Substitutions in an antibody Fv modelled against plasmid stabilization protein

Target, plasmid stabilization protein (possibly a single domain of it): MGVLIQEAASFRLDEIYRYTRDTWGDDQAEKYITGLWIEMQGASSRPVPAEFGVNGYFFRYQSHFVYWRRLSSGDIGIVTILHQRMHQIAQLKDEFGD

Starting Fv: VH: EVQLVQSGAEVKKPGSSVKVSCKASGGSFSTSIISWVRQAPGQGLEWMGVIFVAYRKTNYAQKFQGRVTITADESTSTAYMELSSLRSEDTAVYYCARHQLSPGGGPSWGQGTLVTVSS VL: NFMLTQPHSVSESPGKTVTISCTRSSGSIGILAVQWYQQRPGSAPTTVIYEDNKRPSGVPDRFSGSIDSSSNSASLTISGLKTEDEADYYCQSLDLYSLDDVFGGGTKLTVL

Predicted structure:
């Protein structure tokens, strides 16, 4: 079972890296992204249904919500990653394809 | 290191407006999330609204919708909160608090600005 | 929005441990990050706990935060109490839908 980063989530990971690097430096940015990646690997063991009517799941890692779904391949698709203070219901629904 | 320095105390008459500034130093201002919180004498903390500087997006508490305007000026790294149609119950210390879009660290607080509304 | 309920006051002796609770009225505690702020008389608030259980740089490790899903509450625990810990303490979280900050009513800690 693998973890696939979808287009929106990939853009958000790059954005998070740049913002963290510019604020705290490369080491902290790498640590944060690595932590996100590690938590994504275990997401399917603790599936918490997403709210807001989207068909998927989520978890919180520090400042961010990570939204994910099961793929027909049996892999996990990481749909998007949103800062908890920037959490937009309409954007979330668009990114899930609902 | 992030610091927030607010403008000085003000005395206002009912019906007027006040505009409080909050100058940020250190860190990237463009990734700042600036909240405004007030505290009436002897009371708790009351959230007023927020600006997301990177997206120029604001969100206001329903109680203050229509009376509060929060803005930011990136060229001076300064956020502003303006409260109009002042009443005596708006007498409070007004704080700015800074969160970042980047992870890490808790919010930093400005020193506060006393606004006194009296006739 | 939801409410965050704190005790109005707590007291304890120097060197002892105190726990301040913060109960969320609706929705699950801990989905959105919980912060704790300390406010000494005449001063601005300062952050002592963010993201449930993390300490900002400079905050001593005798301050700790926790989440209890069964009681739908967060807790601030201060061990080894010192007289300088005498302050008001506020919990804060976000409403999931409106993204408003919601503050608890505050707890006055007295160190006797």
């Amino acid at each position: 079972m693998g973890v696939l980063i979808q287009e929106a989530a990939s853009f958000r990971l790059d954005e998070i890296y740049r913002y963290t690097r510019d604020t705290w430096g490369d080491d902290q940015a790498e640590k944060y992204i690595t932590g996100l990646w590690i938590e994504m690997q275990g997401a399917s063991s603790r599936p918490v249904p997403a709210e807001f009517g989207v068909n998927g799941y989520f978890f919180r890692y520090q400042s961010h919500f990570v939204y994910w779904r099961r793929l027909s391949s049996g892999d996990i698709g990481i749909v998007t990653i949103l800062h908890q203070r920037m959490h937009q219901i309409a954007q979330l629904k668009d990114e899930f394809g609902d | 290191e992030v610091q927030l320095v607010q403008s000085g105390a003000e005395v206002k008459k009912p019906g007027s407006s006040v505009k409080v500034s909050c100058k940020a130093s250190g860190g990237s201002f463009s990734t700042s999330i600036i909240s405004w919180v007030r505290q009436a004498p002897g009371q708790g903390l009351e959230w007023m609204g927020v600006i997301f500087v990177a997206y120029r997006k604001t969100n206001y508490a329903q109680k203050f919708q229509g009376r509060v305007t929060i803005t930011a000026d990136e060229s001076t790294s300064t956020a502003y909160m303006e409260l109009s149609s002042l009443r005596s119950e708006d007498t409070a210390v007004y704080y700015c608090a800074r969160h970042q879009l980047s992870p890490g660290g808790g919010p930093s607080w400005g020193q506060g600005t006393l606004v006194t509304v009296s006739s | 929005n939801f409410m965050l309920t704190q005790p109005h006051s707590v007291s304890e002796s120097p060197g002892k441990t105190v726990t301040i609770s913060c109960t969320r009225s609706s929705g699950s505690i801990g989905i959105l990050a919980v912060q704790w702020y300390q406010q000494r008389p005449g001063s601005a608030p300062t952050t002592v706990i963010y993201e449930d259980n993390k300490r900002p740089s400079g905050v001593p490790d005798r301050f700790s935060g926790s989440i209890d899903s069964s009681s739908n509450s967060a807790s601030l625990t201060i061990s080894g109490l010192k007289t300088e810990d005498e302050a008001d303490y506020y919990c804060q979280s976000l409403d999931l839908y409106s993204l408003d900050d919601v503050f608890g009513g505050g707890t006055k800690l007295t160190v006797l």

The modelled site combined helical residues, including Tyr19, Thr23, Trp24 and Phe52, strand residues such as Arg60, Phe65 and His83, and a loop from Gln84 to His87. It thus mixed aromatic surfaces with polar and positively charged groups. Binder residues are marked HC (heavy chain) or LC (light chain) and numbered sequentially along each chain; unmarked residues belong to the target. Nothing was measured, and all structures and effects on binding were computed. Each variant was made from, and compared with, the best design at that point, called the baseline.

HC His99Tyr with HC Pro103Lys, both in CDR-H3, left predicted binding about the same. Neither the starting Fv nor the variant could be placed reliably on the target, so contacts could not show what the larger ring or the added charge did. Neither substitution was kept.

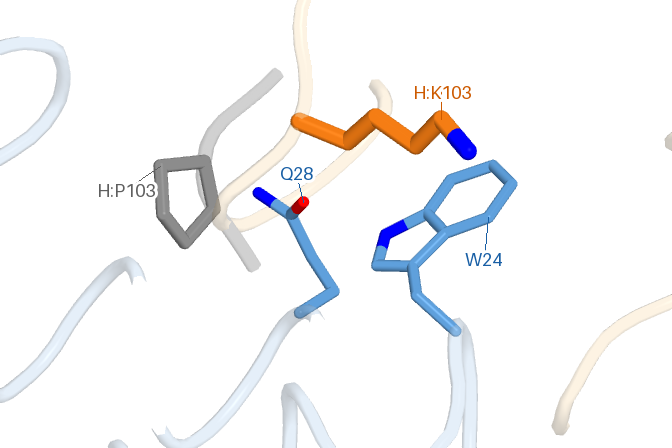
HC Pro103Lys near Trp24 and Gln28, with the earlier binder overlaid on the variant's pose, the old side chain in gray, the new in orange and target residues in blue. Here and below, any dashes link polar atoms that lie close in one sampled model; a bond that most other predictions lack is treated as absent in the text.

Pairing HC Ser102Gly with HC Pro103Arg gave a predicted loss. The binding geometry remained uncertain. Adding a glycine while removing a proline may have loosened CDR-H3, although no contacts were available to support that inference.

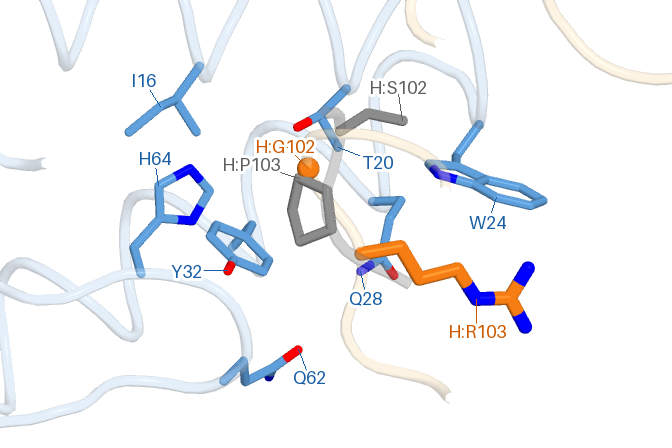
HC Ser102Gly and HC Pro103Arg, shown with Thr20, Trp24, Tyr32 and Gln62.

On its own, HC His99Tyr made no appreciable difference to predicted binding. Exchanging imidazole for the larger phenol ring still produced no dependable placement, and the starting Fv remained the baseline.

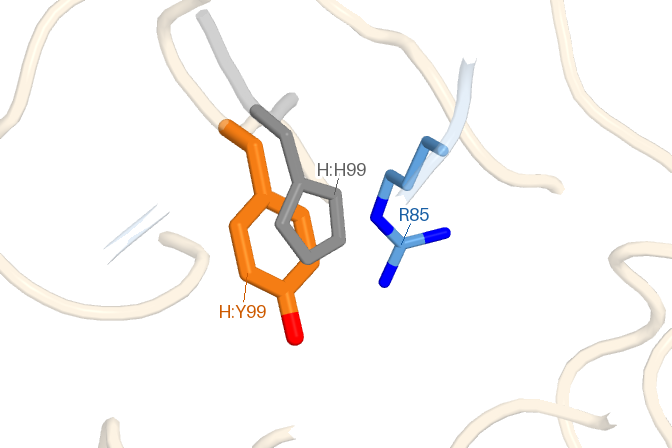
HC His99Tyr beside Arg85.

HC Gln100Phe together with LC Leu32Phe brought a large predicted gain. The Fv now adopted a well-defined pose. In CDR-H3, HC Phe100 lay against Thr23 and Trp24 and formed a backbone hydrogen bond to His83. In CDR-L1, LC Phe32 met Phe52, Phe65 and Gln88, with a backbone hydrogen bond to Arg60. Each new ring had reached a separate aromatic patch, which plausibly helped to fix the orientation, but their contributions could not be separated. Both were carried forward.

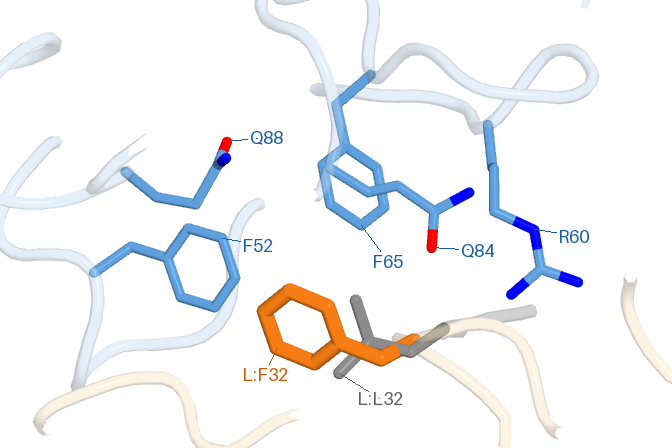
LC Leu32Phe among Phe52, Arg60, Phe65, Gln84 and Gln88.

In CDR-L3, LC Tyr97Thr and LC Asp101Trp caused a large predicted loss. In the baseline, LC Tyr97 rested on Ile89 and LC Asp101 formed a salt bridge with Arg85; the variant could no longer be positioned with confidence. Lost aromatic packing, the missing charge or the bulk of tryptophan could each have been responsible.

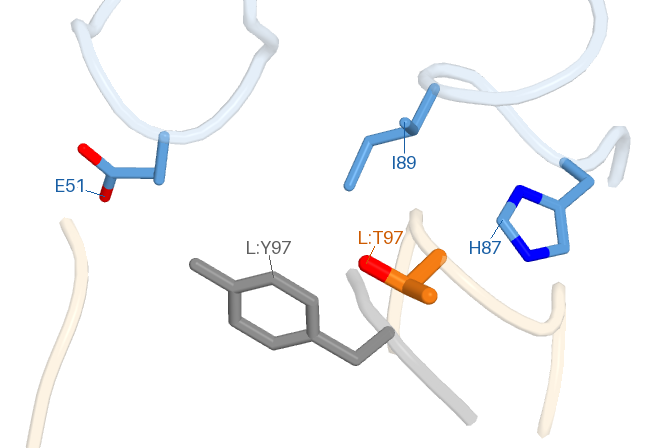
LC Tyr97Thr with Glu51, His87 and Ile89, the variant superimposed on the earlier design's pose.

HC Phe52Ile, in CDR-H2, yielded a predicted gain and entered the baseline. The phenylalanine had contacted Arg85, whereas isoleucine reached both Arg85 and Met86. Elsewhere, HC Lys57 came against Met86 and HC Pro103 against Ser63, while HC His99 stopped packing against Arg85. The smaller, branched side chain may have let the heavy chain settle more comfortably along this target loop.

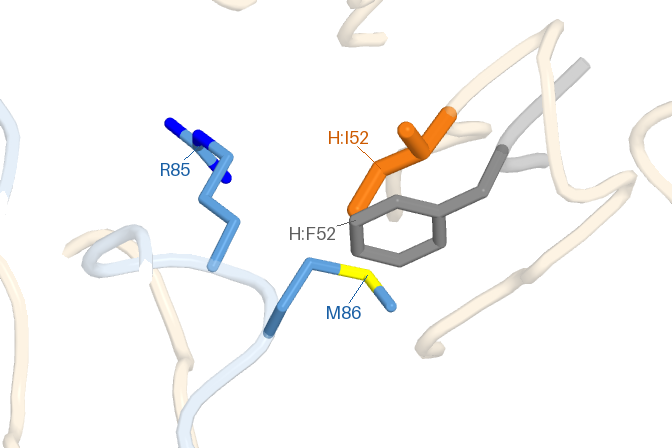
HC Phe52Ile next to Arg85 and Met86.

With LC Leu99Tyr in CDR-L3, the result was a predicted loss. Tyrosine retained the leucine's contact with His87 and added Gln88, but the heavy-chain contacts shifted. HC Ile52 lost Arg85, HC Lys57 lost Met86, and HC Ser102 traded a hydrogen bond to Thr20 for one to Trp24. HC His99 regained packing with Arg85, and HC Phe100 its backbone bond to His83. Accommodating the ring may have cost more than these additions returned, and leucine was retained.

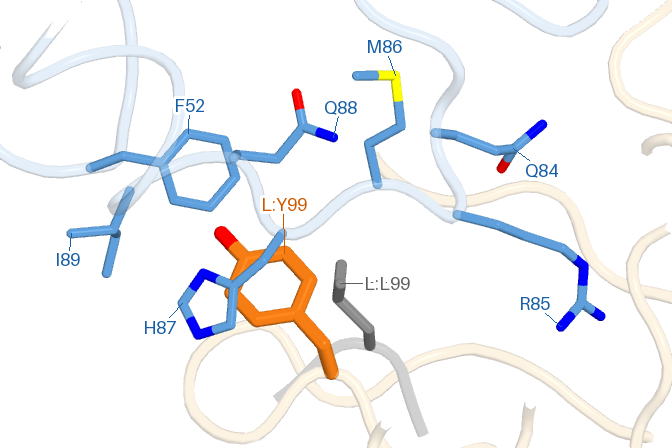
LC Leu99Tyr with target Phe52 and the stretch from Gln84 to Ile89.

HC His99Glu produced a predicted gain. The histidine's hydrogen bond to Arg85 became a salt bridge, giving that arginine a second acidic partner alongside LC Asp101. Charge complementarity apparently outweighed the packing that disappeared between HC Ile52 and both Arg85 and Met86, and between HC Tyr55 and Met86. This variant became the baseline.

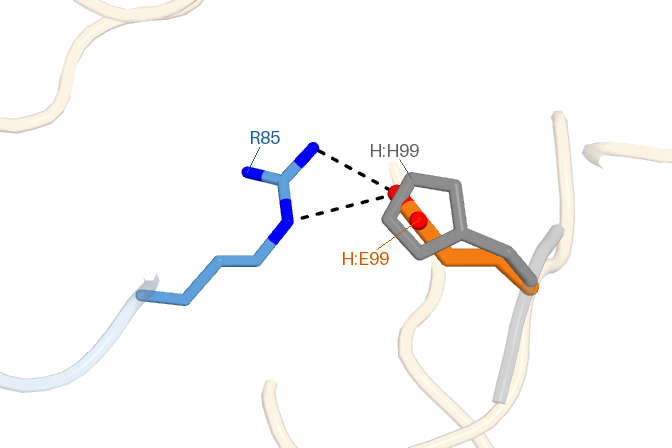
HC His99Glu beside Arg85.

LC Phe32Thr was roughly neutral for predicted binding and was not adopted. In this baseline the phenylalanine contacted Phe65 and Gln84, of which threonine kept only Gln84. New interactions may have compensated: LC Leu96 reached Phe65, LC Glu51 formed a salt bridge with Arg60, and HC Ile52 returned to Arg85. The ring at LC position 32 therefore seemed dispensable in this background.

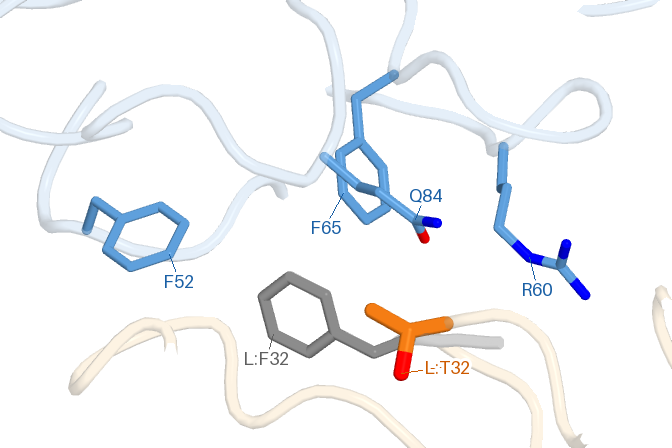
LC Phe32Thr with target Phe52, Arg60, Phe65 and Gln84.

Combining HC Phe100Ile with HC Gly104Ile led to a large predicted loss. HC Ile100 kept Thr23 but lost the phenylalanine's contact with Trp24. HC Ile104 lay against Trp24 and Gln28, where glycine had only grazed Trp24. HC Tyr55 regained Met86, but HC Pro103 came away from Tyr32 and Gln62. Either removing the ring or forcing a branched residue into a glycine position could have disturbed the fit of CDR-H3.

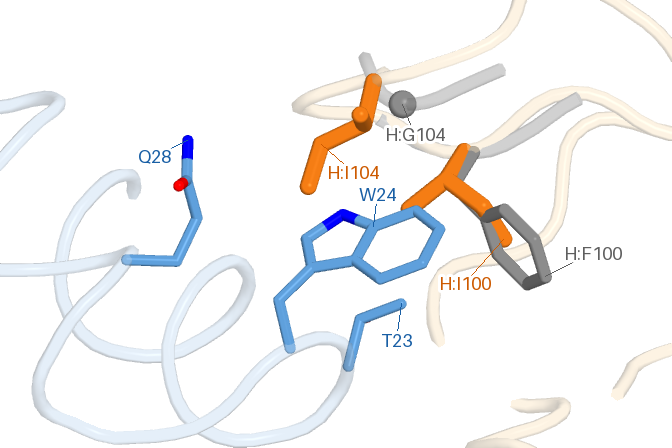
HC Phe100Ile and HC Gly104Ile near Thr23, Trp24 and Gln28.

The variant carrying HC Leu101Gly and LC Asp101Val showed a large predicted loss. HC Leu101 had sat against Tyr19 and His83, with a backbone hydrogen bond to the latter; glycine only brushed these residues, Trp24 and Ser63. LC Val101 replaced the salt bridge to Arg85 with a marginal contact. HC Ser102 also left Tyr19 and Thr20 for Tyr32, and renewed heavy-chain packing with Met86 did not make up the deficit. A hydrophobic contact and a charge pair were removed together, so neither could be singled out.

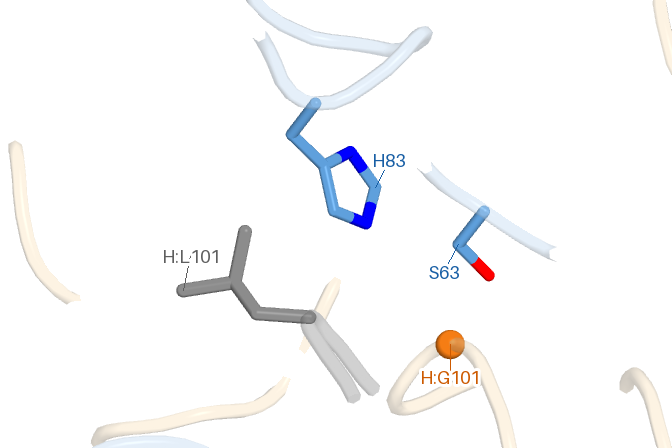
HC Leu101Gly with Ser63 and His83, the earlier binder overlaid on the variant's pose.

For HC Val50Tyr plus HC Ser102Met, the predicted loss was large. Valine had scarcely reached Arg85, whereas tyrosine lay against it and hydrogen-bonded to its backbone. Methionine kept the serine's packing and its backbone bond to Trp24, and added Ile16 and His64, but gave up the hydrogen bond to Thr20. Further contacts formed around Arg85 and Met86, while LC Tyr97 lost Ile89. The mostly richer contacts did not readily explain the result; crowding or the missing hydroxyl may have contributed.

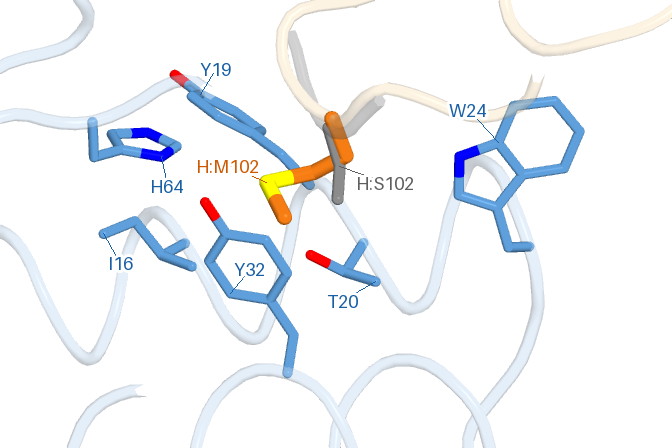
HC Ser102Met among Ile16, Tyr19, Thr20, Trp24, Tyr32 and His64.

HC Glu99Trp and HC Phe100Met together incurred a large predicted loss. Tryptophan leaned on Arg85 but could not replace the salt bridge. Methionine made a backbone hydrogen bond to His83 without the ring's contacts to Thr23 and Trp24. HC Thr31 lost its hydrogen bond to Thr23, HC Ser102 moved from Thr20 to Thr23, and CDR-H2 regained packing with Met86. The outcome was consistent with a preference for the acid, the phenyl ring or both, and the baseline kept them.

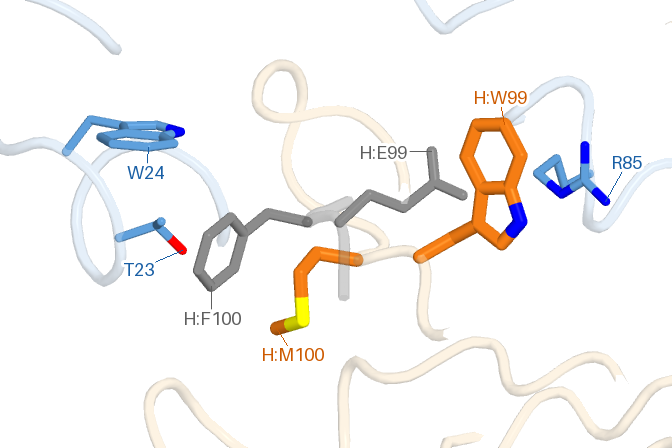
HC Glu99Trp and HC Phe100Met with Thr23, Trp24 and Arg85.

LC Ala33Trp with LC Glu51Thr gave a predicted gain, and both were carried forward. Alanine had offered only a backbone hydrogen bond to Gln84. Tryptophan spread across Arg60, Gln62, Ser63, His64, Phe65 and Gln84 and hydrogen-bonded to the Gln62 backbone. In CDR-L2, threonine only skimmed Gln62, giving up the glutamate's packing there and its hydrogen bond to Ser63. HC Pro103 also lost Gln62, and LC Leu94 lost Arg85. The broad indole, with its hydrogen-bond donor, seemed suited to this partly polar surface, and the shorter threonine may have made room for it, but neither substitution was examined alone.

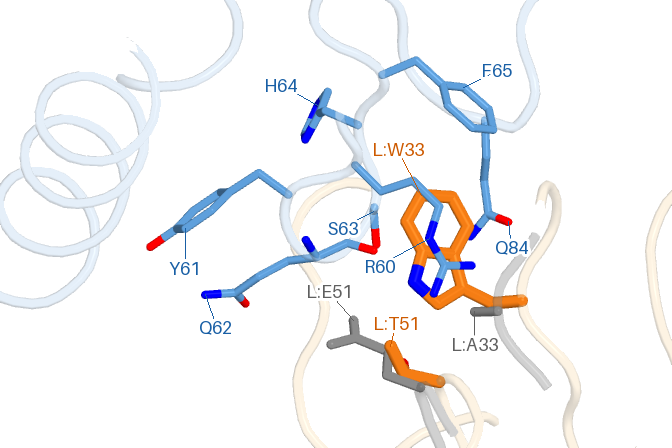
LC Ala33Trp and LC Glu51Thr with Gln84 and the segment from Arg60 to Phe65.

After HC Thr31Asn and LC Asn53Thr, predicted binding was essentially unchanged, and the baseline stood. In CDR-H1, asparagine preserved the contact with Tyr19 but not the hydrogen bond to Thr23, suggesting that this bond mattered little. LC position 53 had no persistent target contact with either side chain.

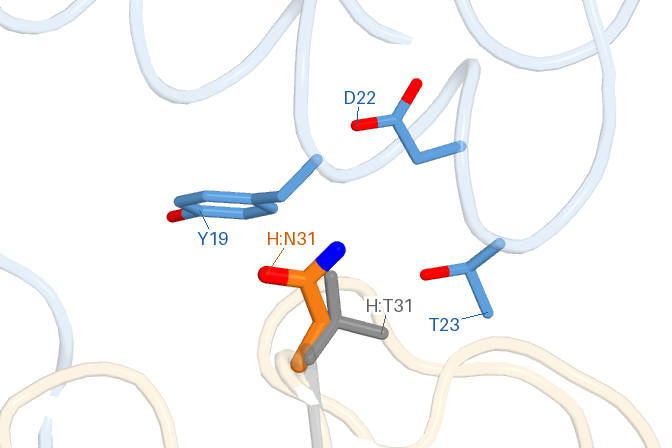
HC Thr31Asn near Tyr19, Asp22 and Thr23.

The best design overall carried HC Phe52Ile, HC His99Glu, HC Gln100Phe, LC Leu32Phe, LC Ala33Trp and LC Glu51Thr. It showed a large predicted gain over the start and a confidently modelled interface.

Final Fv: VH: EVQLVQSGAEVKKPGSSVKVSCKASGGSFSTSIISWVRQAPGQGLEWMGVIIVAYRKTNYAQKFQGRVTITADESTSTAYMELSSLRSEDTAVYYCAREFLSPGGGPSWGQGTLVTVSS VL: NFMLTQPHSVSESPGKTVTISCTRSSGSIGIFWVQWYQQRPGSAPTTVIYTDNKRPSGVPDRFSGSIDSSSNSASLTISGLKTEDEADYYCQSLDLYSLDDVFGGGTKLTVL

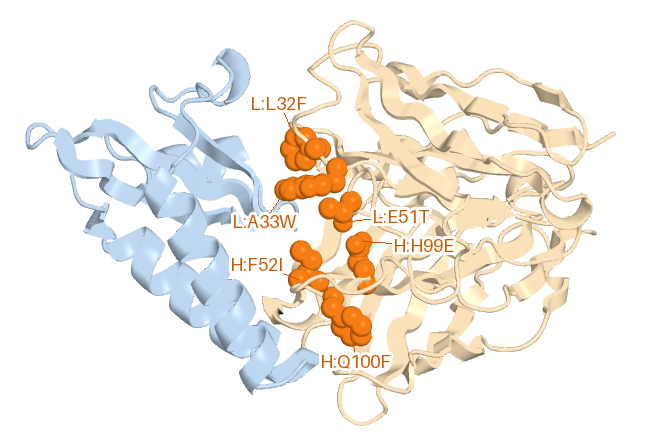
The whole final complex, with the target in pale blue, the binder in pale orange and side chains that differ from the start as orange spheres.

Taken together, the predictions favored a binder that met Arg85 with acidic side chains, HC Glu99 and LC Asp101, and covered the target's aromatic patches. In CDR-H3 they favored an aromatic HC Phe100 against Thr23 and Trp24, a hydrophobic HC Leu101 against Tyr19 and His83, and a small polar HC Ser102 at Thr20, followed by proline and glycine. On the light chain they favored a large aromatic LC Trp33, paired with LC Thr51, over the Arg60 to Phe65 segment. LC Ile31, LC Leu96, LC Tyr97 and LC Leu99 supplied hydrophobic cover around target Phe52 and from Met86 to Ile89. Isoleucine was preferred to phenylalanine at HC position 52, while HC position 31 and LC positions 32 and 53 tolerated the alternatives tried.

The predictions disfavored tyrosine at LC position 99 and, on the evidence of paired substitutions, removing either acid, trimming the hydrophobic side chains of CDR-H3, or adding bulk at HC positions 50, 102 and 104. Extra contacts were not enough for a predicted gain where charge or fit appeared to suffer elsewhere.